The starting design is a nanobody of 113 residues that sits against its target, a molybdopterin-dependent oxidoreductase from Rubinisphaera, mainly through CDR2. The target sequence shown may be just one domain of the protein. Every structure and outcome here comes from computation, and none from a binding measurement.

Target sequence: MALTITTSDGQSALFDHAALCAFPADCQIEDVSRLFPRRKGRGLRLACLIDSLLSADETIEEVTLKSSSDDFEKRIAYELIADQAVLVYELHGQPLPESAGGPFRLLVPGTTVCGSAELDHCVNVKFLDRIELRLASQTS

Starting design: QVQLQESGGGLVQPGGSLRLSCAASGTIADIPLLGWYRQAPGKERELVASIIIYGVGMYAESVEGRFTISRDNVKNTLYLQMNSLKPEDTAMYYCRDNTSGSWGQGTQVTVSS

A model of the two together, with the target as the first chain:
Amino acid sequence: MALTITTSDGQSALFDHAALCAFPADCQIEDVSRLFPRRKGRGLRLACLIDSLLSADETIEEVTLKSSSDDFEKRIAYELIADQAVLVYELHGQPLPESAGGPFRLLVPGTTVCGSAELDHCVNVKFLDRIELRLASQTS
Amino acid sequence: QVQLQESGGGLVQPGGSLRLSCAASGTIADIPLLGWYRQAPGKERELVASIIIYGVGMYAESVEGRFTISRDNVKNTLYLQMNSLKPEDTAMYYCRDNTSGSWGQGTQVTVSS
């Protein structure tokens, strides 16, 4: 299973478990329970993942978080989640199981009830399989 | 900063393969994002593929499944393996250090029967 990330300029990348593990230790949260007490597993800071895909002059205006299995999507300004979002992808050394919302799950702390605000619990997408990035209109 | 030089272009029949190389004058090991672009006559330069420092490739839809980008941090060389080439792939191909904005000089790829 791989997480698909696409950009509005037509690029697509696939991130499997091994690719996410390869990110540096300072991007990894070894146990997400210290930020999300009812959750377990290893996560990757979303900003580390997204920033790795950008040229120096590129910025992200908006992200669309999708779960194909749930026919679910949530669109949100990237700046609202960039510094806080954690992609959970591993539990006990294995890909995150479906019972934990895997293979990928996005967690953002401190959100209100889903449906109540732009930044709300709807951004905590289970069964996440696709992230679509809308780039700002400024490329070299 | 780092200077880039492409090679490996040429004339090939549809369905054929070419491997482009981009030799760097210095280390690429710590360059976060390297890319291949192409420009066909009368068109804007477009991103074909890029590769992050951690080895994951990104691809334009038009080349996905046919092209493979890779980097060799020991030889300081970026590669583009192009398979199942189509006439639409005809273009000048450029490598780029997307962090600094530095471009190579380009290598011509022509796909024609």

Numbering runs sequentially along each chain and follows no antibody scheme. In CDR2, the binder's I52 rests on the target's F15, S52 and L53, while its Y54 lies against target F23 and P24 and its V56 against target F15. Binder M58 spans target Q11, S12 and A13 on a strand and reaches L53 in a helix. Binder Y59 forms a backbone-to-backbone hydrogen bond with target S12, and framework L47 touches target Q11. Each step edits the binder and is compared with the incumbent, the best design so far.

Problem: What happens when the CDR2 edit I52N replaces a branched hydrocarbon with a small amide?

Solution: Predicted binding is greatly improved. The isoleucine packs against target F15, S52 and L53, whereas the asparagine concentrates on target S52, touching it and forming a hydrogen bond. Binder Y54 now reaches that serine too, and binder L47 and A60 gain backbone hydrogen bonds to target Q11. A polar partner probably suits the serine better and lets the neighbouring residues settle. I52N is carried forward.

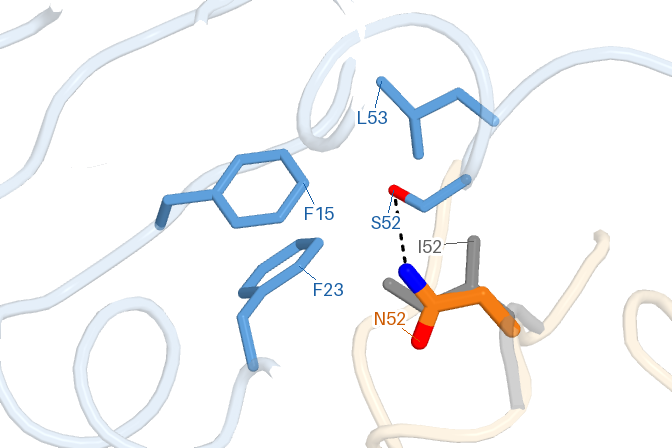
I52N beside target F15, F23, S52 and L53, with the old side chain in gray, the new one in orange and target residues in blue. Each close-up shows one of several predicted models, with close polar atoms joined by dashes; the text counts only contacts that most of the models share.

Problem: How does the design fare with G101L, which adds a side chain in CDR3?

Solution: It ranks far better. Glycine makes no lasting contact, but leucine lies against A56 and D57 in a target loop. Other CDR3 residues engage as well: binder R96 gains a hydrogen bond to target S55 and a salt bridge with target D57, and binder N98 gains a backbone hydrogen bond to target S55. The leucine may hold CDR3 where these polar groups can meet their partners. The incumbent now carries I52N and G101L.

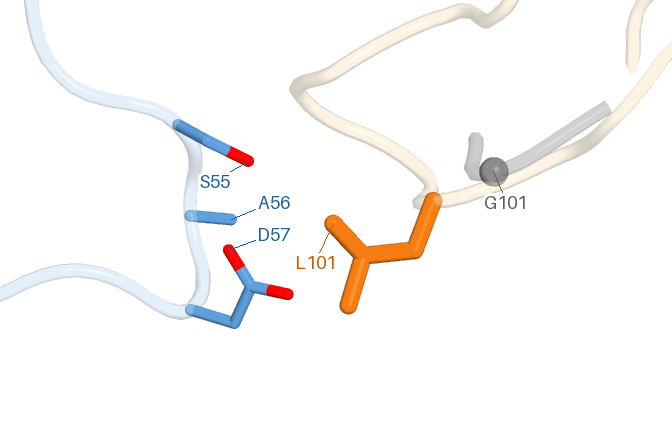
G101L with target S55, A56 and D57.

Problem: What does R96Y do by putting an aromatic ring in place of the CDR3 arginine?

Solution: Predicted binding is sharply reduced. The arginine's hydrogen bond to target S55 and salt bridge with target D57 vanish, and tyrosine finds no stable contact. Also lost are the backbone hydrogen bonds of binder L47 to target Q11 and binder N98 to target S55, along with the packing of binder L101 on target A56. A neutral ring cannot supply the positive charge that seems to anchor this region. The incumbent keeps R96.

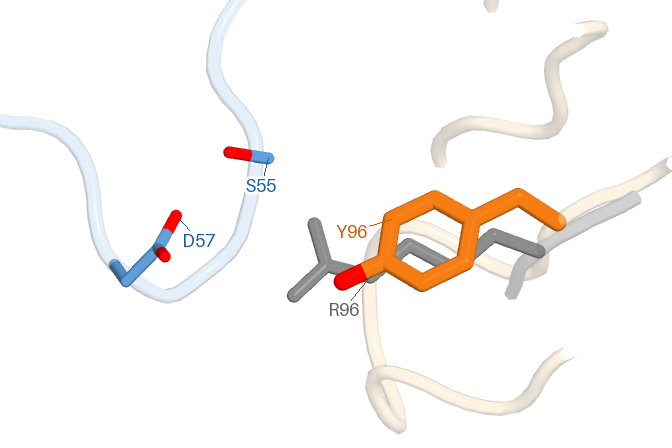
R96Y with target S55 and D57.

Problem: What follows from N98W, which places a large indole in CDR3?

Solution: The design ranks far worse. In the incumbent, the asparagine rests on target S55 and uses its backbone to hydrogen bond with target S55 and A56. With tryptophan, no reliable binding arrangement emerges, so there are no new contacts to interpret. The bulk may prevent the close approach that backbone bonds need. N98 stays.

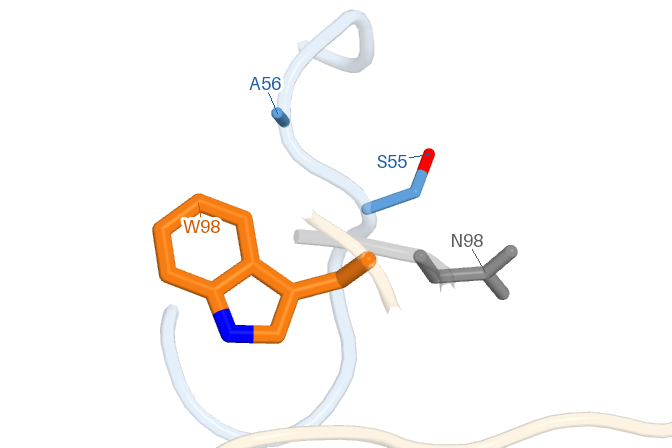
N98W with target S55 and A56.

Problem: In CDR1, how does L33Y compare with the incumbent?

Solution: It falls far behind in predicted binding. Leucine packs against target L53 and L54. Tyrosine keeps L53 and hydrogen bonds to its backbone, but touches target S55 in place of L54. Meanwhile, binder R96 and N98 lose hydrogen bonds to target S55, and binder L101 leaves target A56. The new bond apparently fails to make up for the disturbance to CDR3, and the edit is dropped.

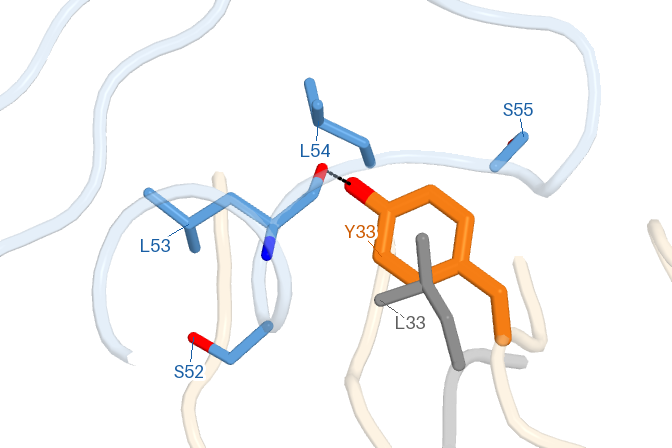
L33Y with target S52, L53, L54 and S55.

Problem: What is the effect of M58N, a shorter and more polar residue in CDR2?

Solution: There is a large reduction in predicted binding. Methionine stretches across target Q11, S12, A13 and L53, while asparagine holds no consistent contact and the nanobody adopts a different pose. A long, flexible, nonpolar side chain seems well suited to bridging the target's strand and helix. M58 is retained.

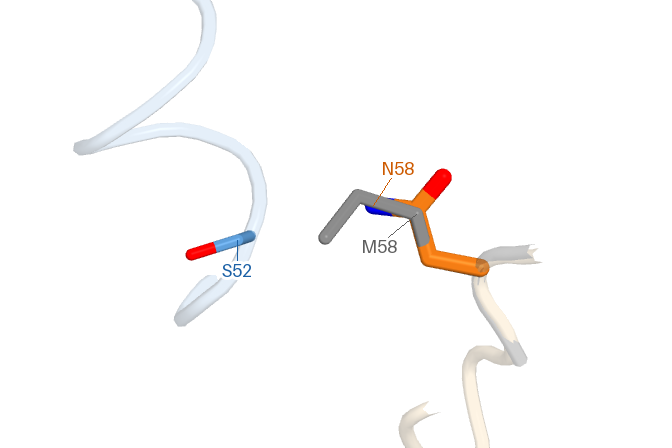
M58N near target S52, with the old binder laid onto the new pose.

Problem: Where does Y54V, a smaller side chain in CDR2, leave the design?

Solution: Predicted binding is essentially unchanged. Tyrosine contacts target F23, P24 and S52, and valine contacts target A22 and F23. Both offer nonpolar surface to F23, which suggests that this patch does not require an aromatic partner. With no clear gain, the incumbent keeps Y54.

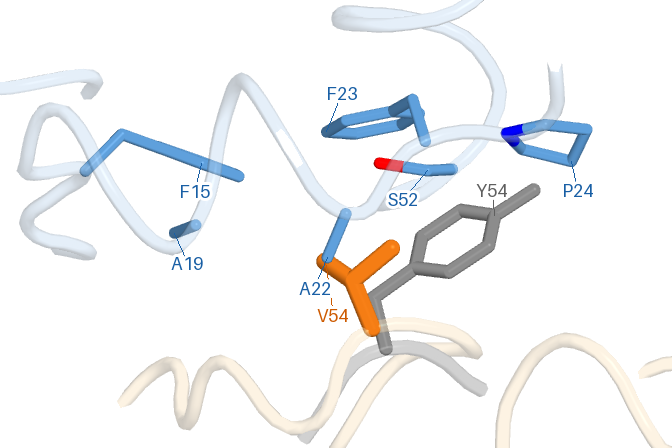
Y54V with target F15, A19, A22, F23, P24 and S52.

Problem: What comes of L33H, which gives CDR1 a compact polar ring?

Solution: This design ranks worse. Histidine preserves the leucine's contacts with target L53 and L54, adds one with target S55 and hydrogen bonds to the backbone of target L53. Binder M58 also reaches target T7. However, binder R96 loses its hydrogen bond to target S55, and binder L101 slips off target A56. As with tyrosine, local gains seem to come at the expense of CDR3, so L33 stays.

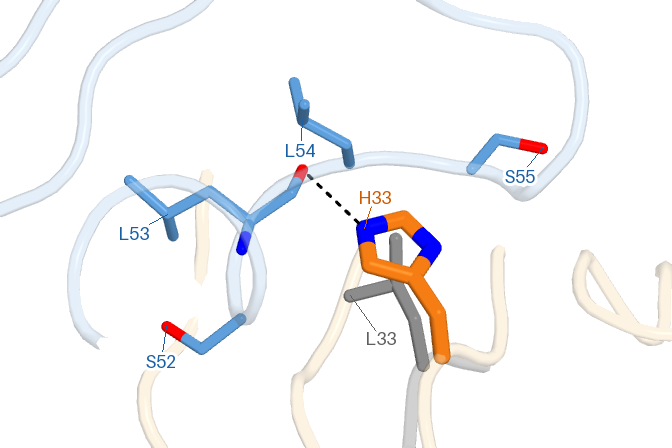
L33H with target S52, L53, L54 and S55.

Problem: What happens when R96S puts a small hydroxyl side chain in CDR3?

Solution: Predicted binding is reduced. Serine keeps neither the arginine's hydrogen bond to target S55 nor its salt bridge with target D57, and binder N98 loses its backbone hydrogen bond to target S55. Since both a small and a large neutral residue lose ground here, arginine's charge and reach are probably what matter. The edit is set aside.

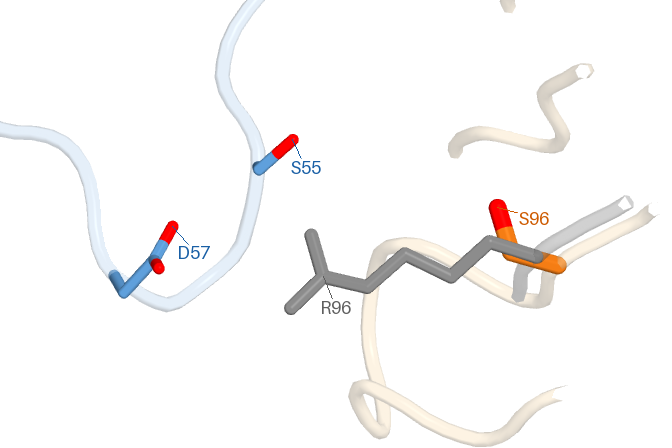
R96S with target S55 and D57.

Problem: How does the design respond to T99E, which brings a negative charge into CDR3?

Solution: Its ranking stays about level. Threonine and glutamate each only graze target A56, so the position appears peripheral. Binder L101 loses its contact with target A56 at no evident cost, a sign that this contact alone is not decisive. The incumbent keeps T99.

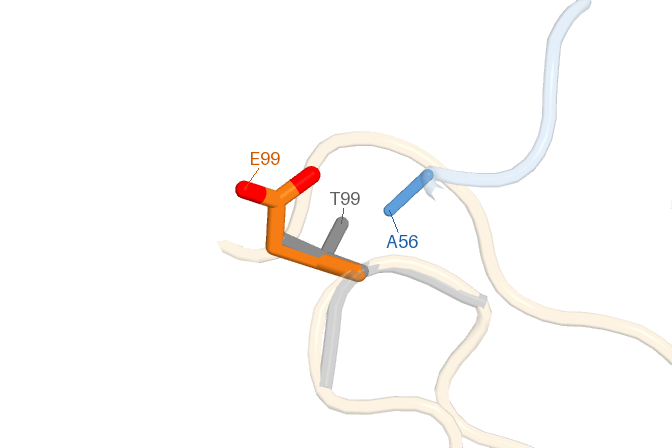
T99E with target A56.

Problem: What does V56F do by enlarging a nonpolar side chain in CDR2?

Solution: The result ranks worse than the incumbent. Valine touches target F15, and phenylalanine keeps that contact while extending to target A19, A22 and F23. The contacts do not explain the decline, though they show that broader packing need not rank better. V56 remains.

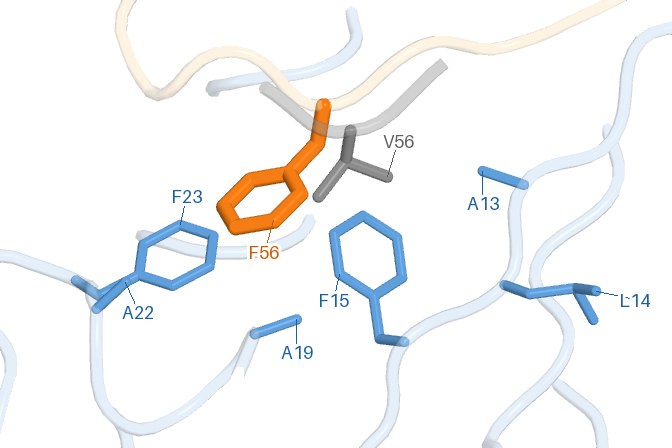
V56F with target A13, L14, F15, A19, A22 and F23.

Problem: How does N52L fare, exchanging the CDR2 amide for a hydrocarbon of similar size?

Solution: Predicted binding drops steeply. The asparagine's hydrogen bond and packing with target S52 are gone, and leucine lies against target F23 and P24 in an altered pose. Asparagine outranks both isoleucine and leucine here, which supports the idea that its hydrogen bond helps position the binder. N52 is kept.

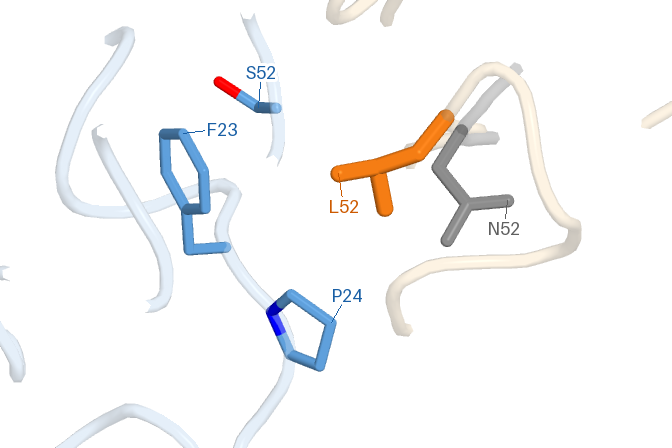
N52L with target F23, P24 and S52, the old binder laid onto the new pose.

Problem: What results from L33R, a long, positively charged side chain in CDR1?

Solution: The ranking is much worse. Arginine retains the leucine's contacts with target L53 and L54 and adds target S52, and binder M58 picks up target T7. Binder L101 loses target A56, but that also happens with T99E, so it hardly accounts for so large a fall. An unpaired charge beside the target's leucines may be the cost. The incumbent is unchanged.

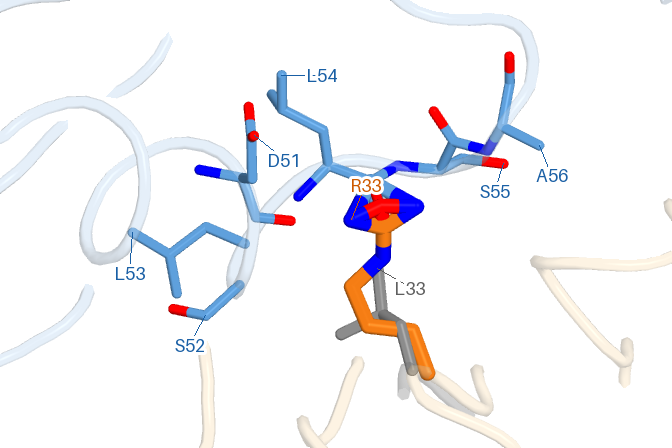
L33R with target D51, S52, L53, L54, S55 and A56.

Problem: And what of L33F, which makes the same CDR1 position aromatic and leaves it nonpolar?

Solution: Predicted binding is heavily reduced. Leucine fits against target L53 and L54, but with phenylalanine the complex cannot be placed with confidence. Hydrophobicity alone is apparently insufficient, and leucine's size and branched shape probably count too. The edit is discarded.

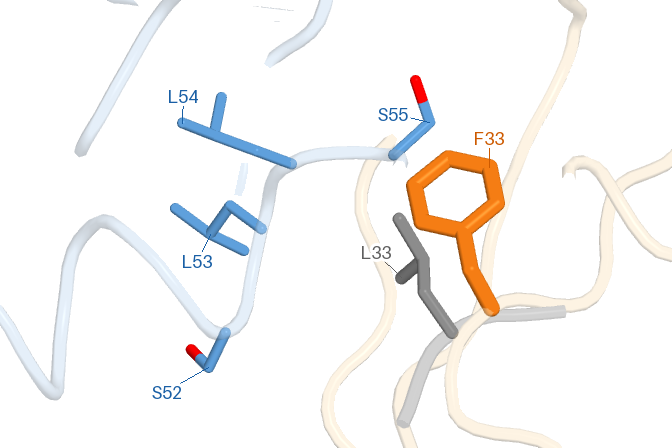
L33F with target S52, L53, L54 and S55.

Problem: How does L101H, a polar ring in CDR3, affect the design?

Solution: It ranks far below the incumbent. Histidine makes no persistent contact where leucine rests on target A56 and D57. Binder R96 loses its bonds to target S55 and D57, and binder N98 its backbone hydrogen bond to target S55. These are the interactions that arrive with G101L, which strengthens the inference that leucine supports its neighbours in a way glycine and histidine do not. L101 stays.

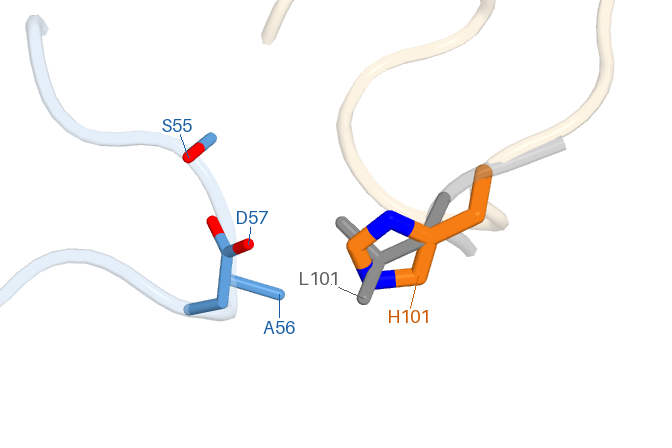
L101H with target S55, A56 and D57.

Problem: What is the outcome of L33K, which puts a flexible chain with a charged tip in CDR1?

Solution: Predicted binding is again greatly reduced. Lysine packs on target L53 and L54, as leucine does, and hydrogen bonds to the backbone of target L53. Binder M58 gains target T7, and binder N98 trades its backbone hydrogen bond to target S55 for a different hydrogen bond to that residue. Binder A60 and R96 lose their hydrogen bonds to target Q11 and S55, respectively. The charged chain seems to unsettle the wider interface, and L33 is retained.

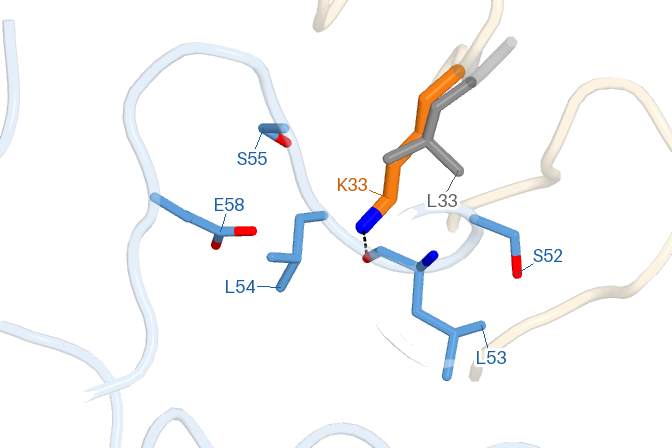
L33K with target S52, L53, L54, S55 and E58.

The best design overall carries I52N and G101L. It ranks far better than the start, and its interface is predicted with confidence.

Final design: QVQLQESGGGLVQPGGSLRLSCAASGTIADIPLLGWYRQAPGKERELVASINIYGVGMYAESVEGRFTISRDNVKNTLYLQMNSLKPEDTAMYYCRDNTSLSWGQGTQVTVSS

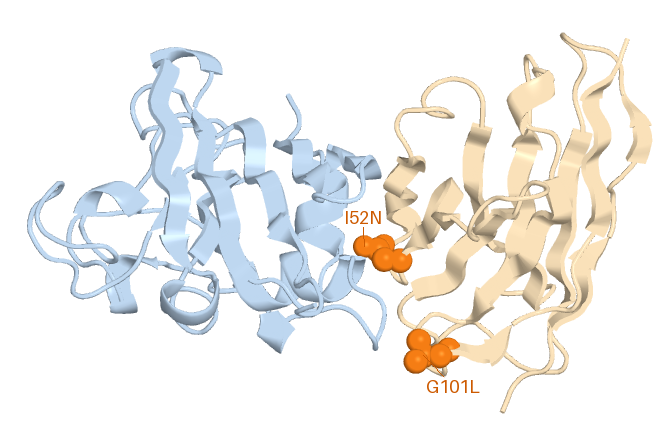
The whole final complex, with the target in pale blue, the binder in pale orange and the side chains that differ from the start as orange spheres.

Against this target, the predictions favor a binder that engages the strand, the helix at S52 and L53, and the following loop together. Along the strand, binder L47, Y59, A60 and E61 make backbone hydrogen bonds with target G10, Q11 and S12, and the long, nonpolar M58 bridges to the helix. Target S52 is best served by a small polar partner, the binder's N52, and target L53 and L54 by the compact, aliphatic L33. The target loop from S55 to D57 favors the positive charge of binder R96, the close backbone approach of N98 and the nonpolar support of L101.

Binder position 54 accepts tyrosine or valine, and position 99 threonine or glutamate. The predictions argue against rings or charges at binder position 33, isoleucine or leucine at 52, phenylalanine at 56, asparagine at 58, loss of the charge at 96, tryptophan at 98, and glycine or histidine at 101. They favor side chains that preserve the surrounding hydrogen bonds over those that merely touch more of the target.